The site on this Rieske domain-containing protein poses a problem of mixed chemistry. It is built almost entirely from loops, in which aliphatic side chains and a proline lie among histidines, arginines and exposed backbone groups. A binder must cover the nonpolar surface while leaving the polar groups either paired or solvated.

Target sequence: MTLTSGFATGLRPDQVQPGSVQVVTVDGRSLCIGLTEDGEWGAIDNVCTHDGGVLGTGELDGNAVECPRHGARFDLFSGRVLALPAVRPVRAYPARVEGEQLVVELP

The starting design is an 81-residue helical minibinder: GRKFTIEELERRLEEAVKYILGSDAESVETLIEILERQAEKLKRDRERAFEILERYLRILLEEHPDEEARRRVRRYLERRR

Structure prediction before any mutation:
Amino acid sequence: MTLTSGFATGLRPDQVQPGSVQVVTVDGRSLCIGLTEDGEWGAIDNVCTHDGGVLGTGELDGNAVECPRHGARFDLFSGRVLALPAVRPVRAYPARVEGEQLVVELP
Amino acid sequence: GRKFTIEELERRLEEAVKYILGSDAESVETLIEILERQAEKLKRDRERAFEILERYLRILLEEHPDEEARRRVRRYLERRR
């Protein structure tokens, strides 16, 4: 990565509660963006691979994003499945703070 | 942390199995891996959790349309003995 560039999310770091996730649309993609209690940002696709649940309306437990429909869990940073009933991962995107705003890197 | 009961594990497994009958062999393998990790967390209910897993895996062995998926389930069940 030579010069990092990405898409501004519209989220300011001081406006987000640690230990939470939320829905953010970035460049037409619906994302689940979260901030861990440890202060690390992550971004994953917003659609649960089990049943289409909206991940950004769920809960964050450590690094685990829990879908509100049937409790499937995904790692906020890798998108891998952590708990049934989902069995397929979601895509994860690098996220970082630039200036006063959270930025995600999209393909 | 959150408490995770064997009843909740069985509910999640039942839901996953319904979905997984239309899936591929890699999804079956992923189901097994995730469930093993979740079962290990149940401490004193661990053996009951593995019995539940085996019951659903035997359903997949008989019902899953994909031969490779059935082969992976059979291999797993044989290693458990």

Binder helices 1 and 2 lie against the target loop from Arg80 to Arg88, and helix 1 also reaches target His50, His70 and Gly71. All structures and binding effects described here are computational estimates, and only experiment could confirm them. Each design makes one substitution in the current lead, initially the starting design, and is compared with that lead.

## Design 1: R72T

R72T ranks about the same as the starting design. Binder position 72 lies on helix 4, where neither arginine nor threonine keeps a persistent contact with the target, consistent with the neutral result. The substitution is not retained.

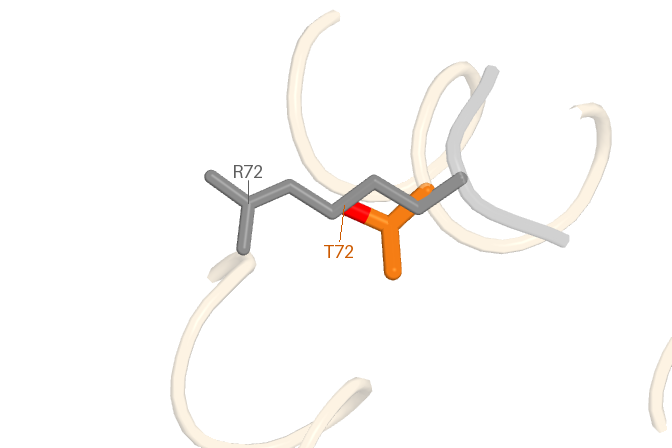
R72T is shown with the old side chain in gray and the new one in orange; target residues, blue in close-ups, are too distant to appear here. In every panel, a dashed line is a polar contact in that particular model; the description keeps to bonds found in a majority of the models.

## Design 2: L31K

L31K is predicted to destabilize the complex severely and is discarded. Leu31, on binder helix 2, rests against target Val87. The variant cannot be placed reliably on the target, so its contacts are unknown, but a charged amine would plausibly be costly to bury beside a valine.

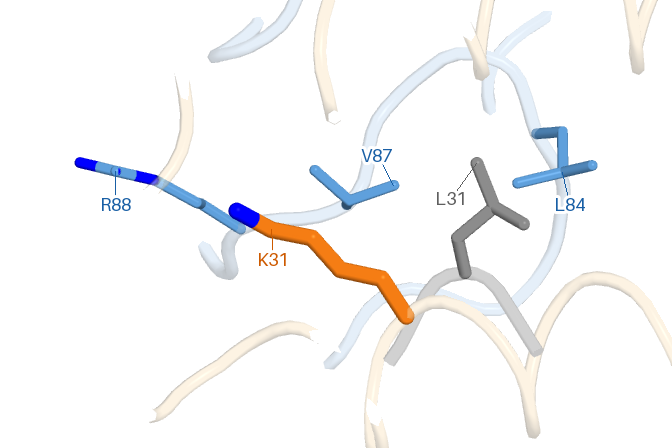
L31K is overlaid on the lead's pose, beside target Leu84, Val87 and Arg88.

## Design 3: R12Y

With R12Y, the design ranks far worse, and the lead stands. Arg12, on binder helix 1, forms a salt bridge with target Glu66, hydrogen-bonds to the backbone of Gly71 and Leu84, and lies against Gly71, Leu84 and Pro85. No dependable pose emerges for the variant. A rigid, neutral phenol probably cannot reproduce the reach and multiple hydrogen-bond donors of arginine.

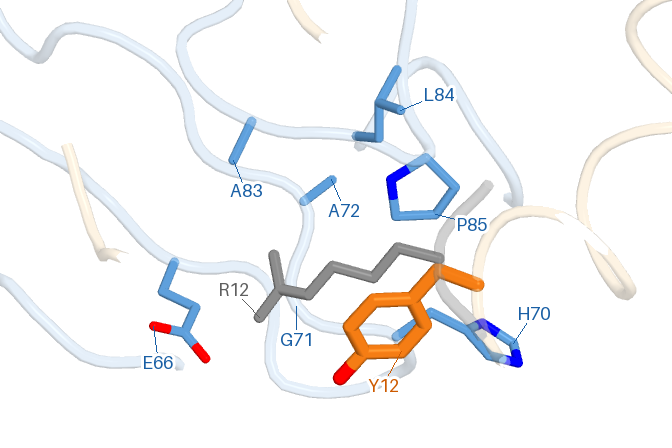
R12Y is superimposed on the lead's pose, with target residues including Glu66, Gly71, Leu84 and Pro85.

## Design 4: L31I

L31I is predicted to impair binding strongly, so the binder keeps Leu31. Isoleucine matches leucine in size and hydrophobicity, yet the binding geometry becomes uncertain. Together with L31K, this suggests that the position facing target Val87 depends on shape as well as nonpolar character. Branching at the β-carbon may disturb the helix or its packing, although the contacts do not establish this.

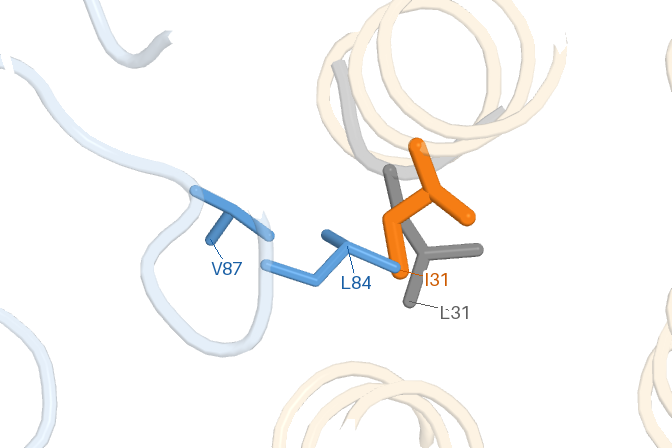
L31I is shown with target Leu84 and Val87.

## Design 5: R12V

R12V ranks far worse than the current lead and is not kept. The model gives no trustworthy placement for this design. Valine is short and has no side-chain donor, so it presumably forfeits the bonds from binder Arg12 to target Glu66 and to the backbone of Gly71 and Leu84.

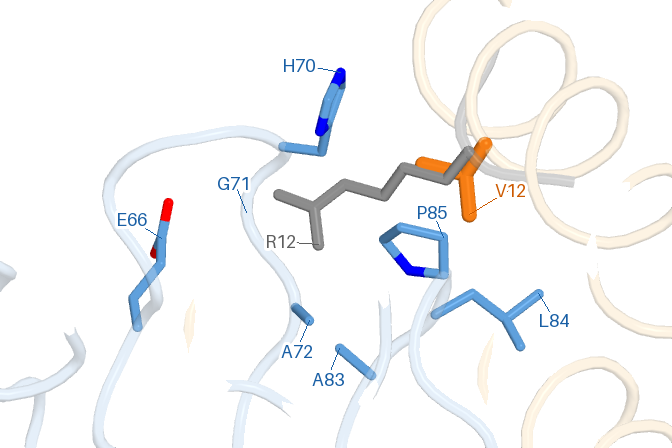
R12V is laid onto the lead's pose, near target Glu66, Gly71, Leu84 and Pro85.

## Design 6: I34D

For I34D, the prediction is a large destabilization of the complex, and the lead is unchanged. Ile34, on binder helix 2, covers a nonpolar patch formed by target Val81, Ala83 and Leu84. The variant's contacts are unresolved, but aspartate would probably cover less of this patch and lose hydration without gaining a partner for its charge.

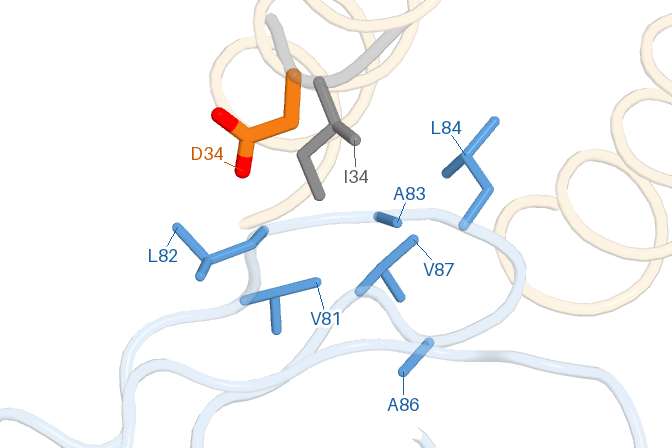
I34D is overlaid on the lead's pose, facing target Val81, Leu82, Ala83 and Leu84.

## Design 7: L13V

L13V leaves predicted binding essentially unchanged and is not carried forward. Leu13, on binder helix 1, contacts target Leu84, which the shorter valine only grazes. Elsewhere, binder Leu31 gains contact with Leu84, while binder Arg12 loses its salt bridge to target Glu66. The new packing may offset these losses.

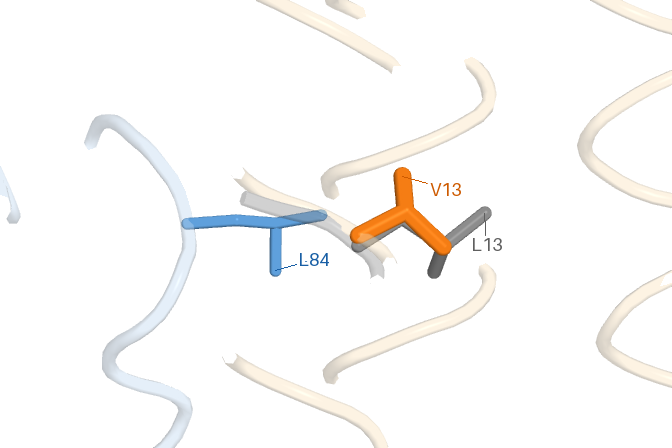
L13V is shown next to target Leu84.

## Design 8: R12Q

The R12Q design ranks worse, and binder Arg12 stays. The penalty is smaller than with tyrosine or valine, although the pose is again uncertain. Glutamine is flexible and can donate hydrogen bonds, so it may partly imitate arginine at the backbone of target Gly71 and Leu84, but it is shorter and uncharged.

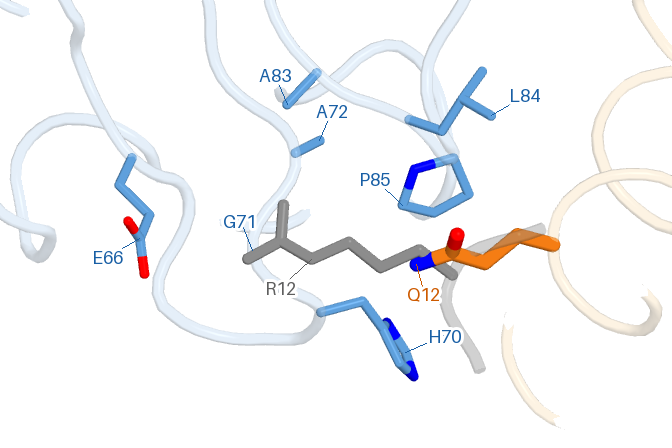
R12Q is shown among target residues including Glu66, Gly71, Leu84 and Pro85.

## Design 9: S27Y

S27Y ranks about level with the current lead, which is retained. Ser27, on binder helix 2, hydrogen-bonds to target Arg88, whereas tyrosine lies against Val87 and Arg88. Binder Leu31 gains contact with target Leu84, but binder Arg12 loses its salt bridge to Glu66, and binder Glu15 no longer packs against target His50. These exchanges appear to cancel.

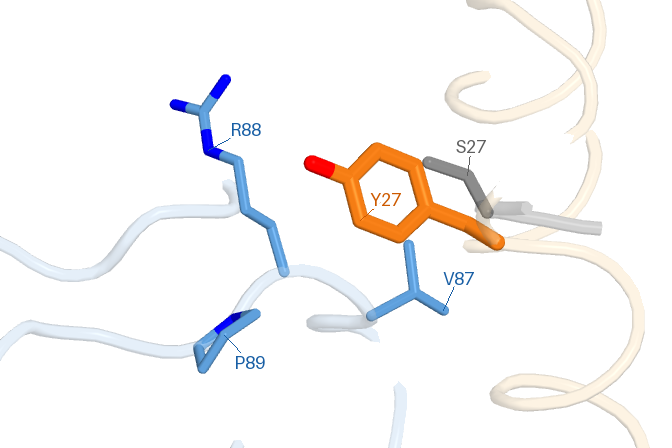
S27Y is shown with target Val87, Arg88 and Pro89.

## Design 10: Q38V

Q38V is predicted to impair binding and is set aside. Gln38, on binder helix 2, contacts target Ala83 and hydrogen-bonds to the backbone of Leu84. The variant has no well-defined binding mode. A valine side chain cannot form that hydrogen bond, which is a likely source of the penalty.

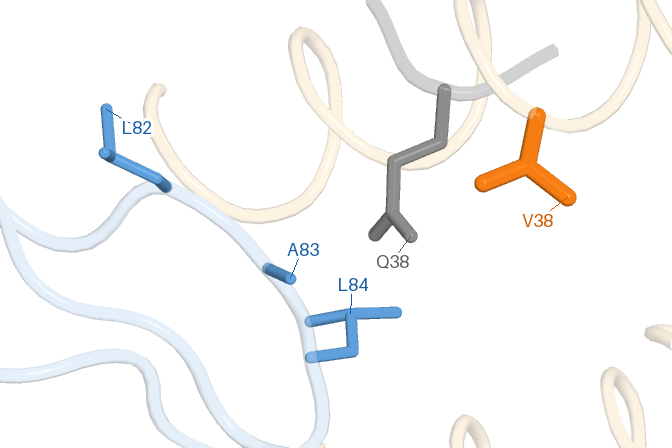
Q38V is shown beside target Leu82, Ala83 and Leu84.

## Design 11: S27E

With S27E, the predicted stability of the complex is about the same, and serine is kept. Glutamate replaces the hydrogen bond to target Arg88 with a salt bridge and packs against the same residue. Exposed ion pairs often recover little more than their desolvation cost, which may explain why glutamate, like tyrosine, offers no clear advantage here.

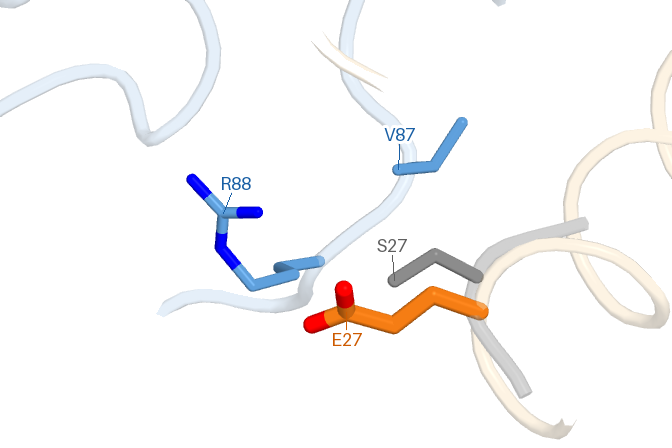
S27E is shown with target Val87 and Arg88.

## Design 12: Y19S

Y19S ranks better, and this design becomes the current lead. Tyr19, on binder helix 1, lies against target His50 and Val87, while serine makes only glancing contact with His50 and Pro85. New interactions appear near the binder's N-terminus, where Arg2 forms a backbone hydrogen bond with target Asp61 and Phe4 meets target Arg73. Removing the bulky ring may let the binder settle in a slightly different orientation.

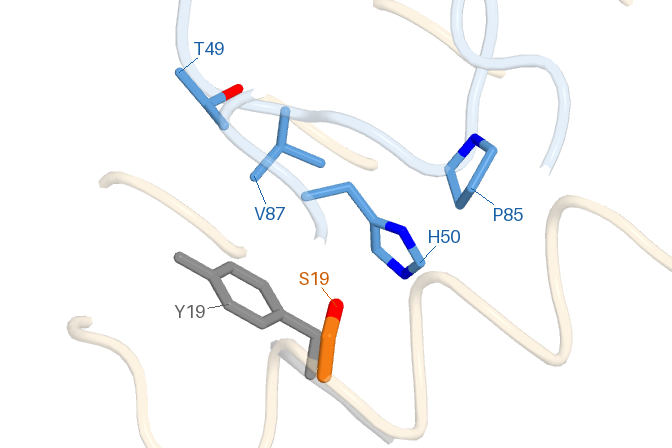
Y19S is shown with target Thr49, His50, Pro85 and Val87.

## Design 13: R12Y

In the Y19S background, R12Y is predicted to destabilize the complex greatly and is discarded. Binder Arg12 shows no salt bridge to target Glu66 in this lead, but it still bonds to the backbone of Gly71 and Leu84 and packs against both and Pro85. The variant cannot be positioned with confidence. The result suggests that the value of arginine extends beyond the ion pair to these backbone bonds and its fit.

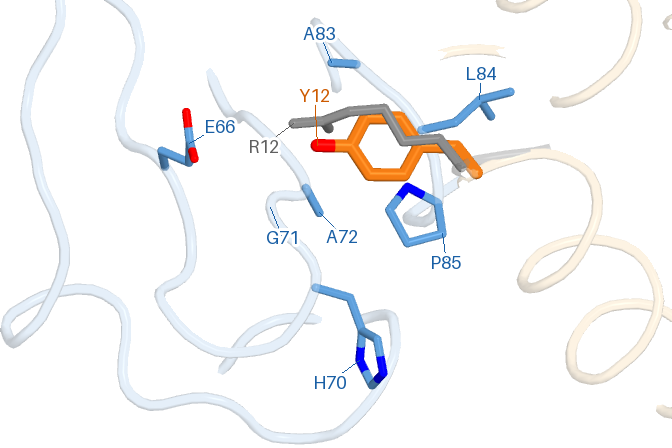
R12Y is overlaid on the pose of the Y19S lead, near target Glu66, Gly71, Leu84 and Pro85.

## Design 14: Q38L

Q38L ranks far worse, leaving the lead as it is. Binder Gln38 still touches target Ala83 and bonds to the Leu84 backbone, whereas the leucine variant yields no reliable arrangement. Leucine is closer to glutamine in size than valine is, so the two results point to the missing amide more than to lost bulk.

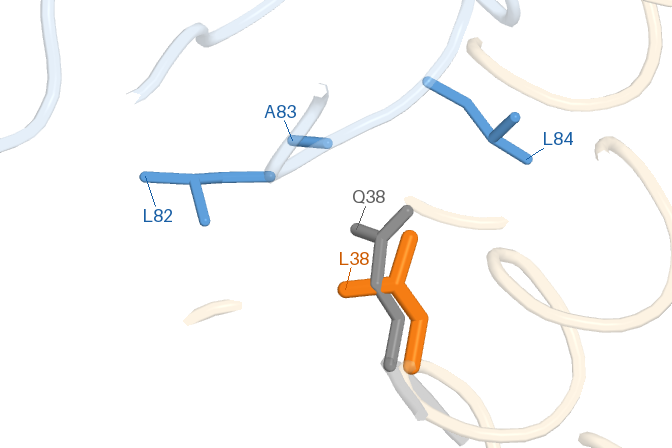
L38, introduced by Q38L, is superimposed on the lead's pose beside target Leu82, Ala83 and Leu84.

## Design 15: L35G

L35G is predicted to stabilize the complex and joins Y19S in the current lead. Leu35, on binder helix 2, packs against target Leu84, which glycine scarcely reaches, and binder Ala16 now contacts Leu84. The bond from binder Arg2 to target Asp61 disappears, as do the contacts of binder Phe4 with target Arg73 and Ala83. Glycine usually costs helix stability, and the contacts do not fully explain the gain. One possibility is that the vacated space lets Leu84 sit more comfortably between the helices.

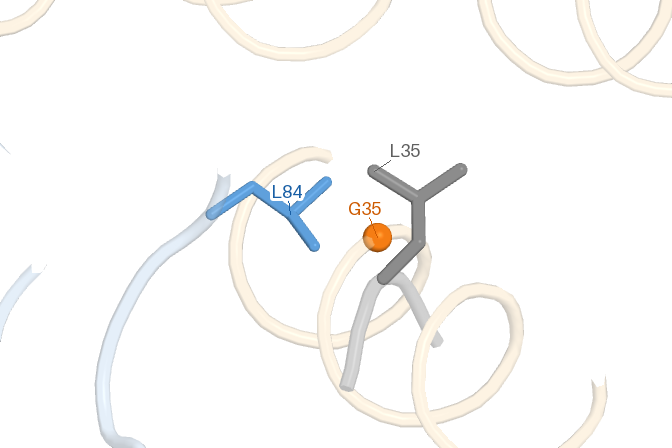
L35G is shown next to target Leu84.

## Design 16: I20A

Adding I20A is predicted to improve binding, and the substitution is carried forward with Y19S and L35G. Ile20, on binder helix 1, rests on target Val87, which alanine only brushes. Binder Ser27 now packs against Val87, and binder Thr30 reaches target Val81. Binder Glu15 gains a hydrogen bond to target His50 while losing contact with His70, and a close approach of like charges between binder Arg12 and target Arg73 is relieved. The smaller side chain may allow helix 2 to seat more closely on the loop.

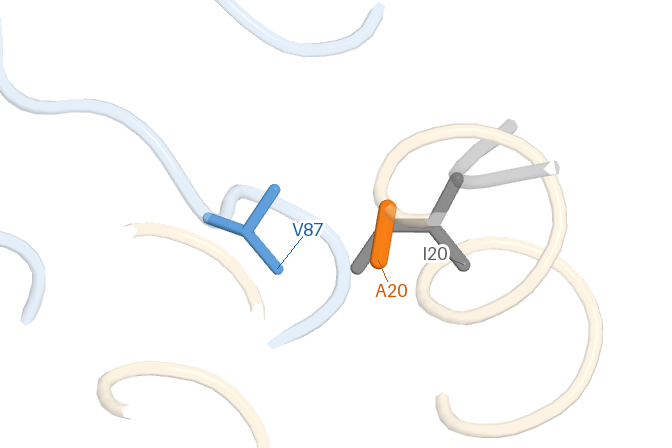
I20A is shown next to target Val87.

## Design 17: R12Y

On the triply substituted lead, R12Y ranks worse and is not adopted. Tyrosine packs against target Leu84 and Pro85, but it loses the contact with Gly71 and the hydrogen bonds that arginine makes to the backbone of Gly71 and Leu84. Aromatic packing apparently does not compensate for these polar interactions.

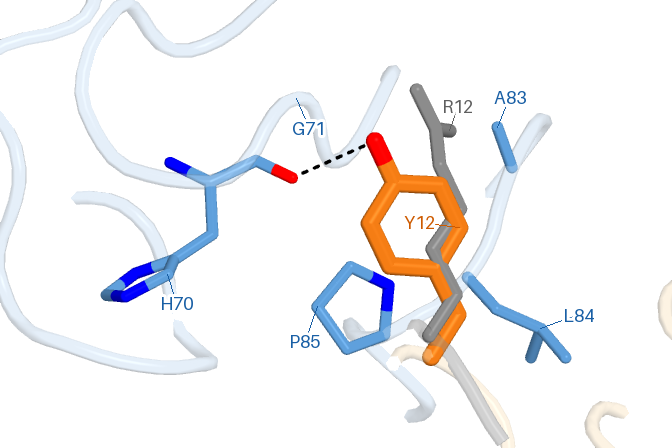
R12Y is shown with target His70, Gly71, Ala83, Leu84 and Pro85.

## Final design and site preferences

The best design overall is design 16, which carries Y19S, I20A and L35G and ranks far better than the starting design. Its interface is predicted with confidence.

Final sequence: GRKFTIEELERRLEEAVKSALGSDAESVETLIEIGERQAEKLKRDRERAFEILERYLRILLEEHPDEEARRRVRRYLERRR

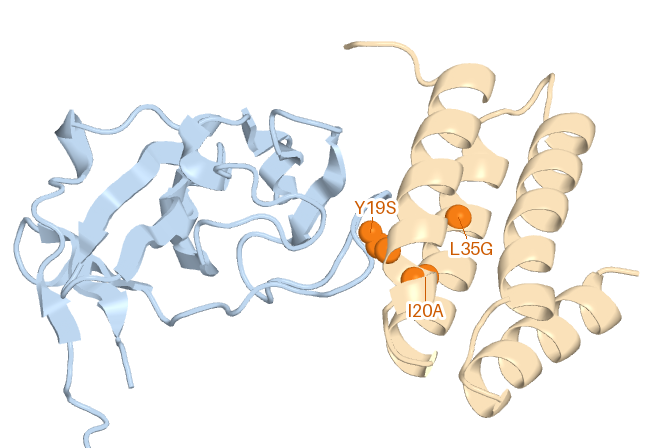
The final complex is shown with the target in pale blue, the binder in pale orange and the side chains that differ from the start as orange spheres.

The predictions favor a binder that pairs the target's exposed backbone with long polar side chains. Binder Arg12 bonds to the backbone of target Gly71 and Leu84, binder Gln38 bonds to that of Leu84, and every replacement tested at either position ranks worse. Nonpolar coverage comes from binder Leu31 on target Val87 and binder Ile34 along target Val81 to Leu84. Binder Leu13, Ala16 and Thr30 extend this packing, and Glu15 engages target His50, although of these four only Leu13 is varied.

Around this core, the predictions favor small side chains: serine at binder position 19, alanine at 20 and glycine at 35, each of which gives up direct contact and may let the helices fit the loop better. Position 27 tolerates serine, tyrosine or glutamate, and position 13 tolerates valine. The changes to avoid, on this evidence, are replacing Arg12, putting an aliphatic residue in place of Gln38, introducing charge at positions 31 or 34, and exchanging Leu31 for β-branched isoleucine.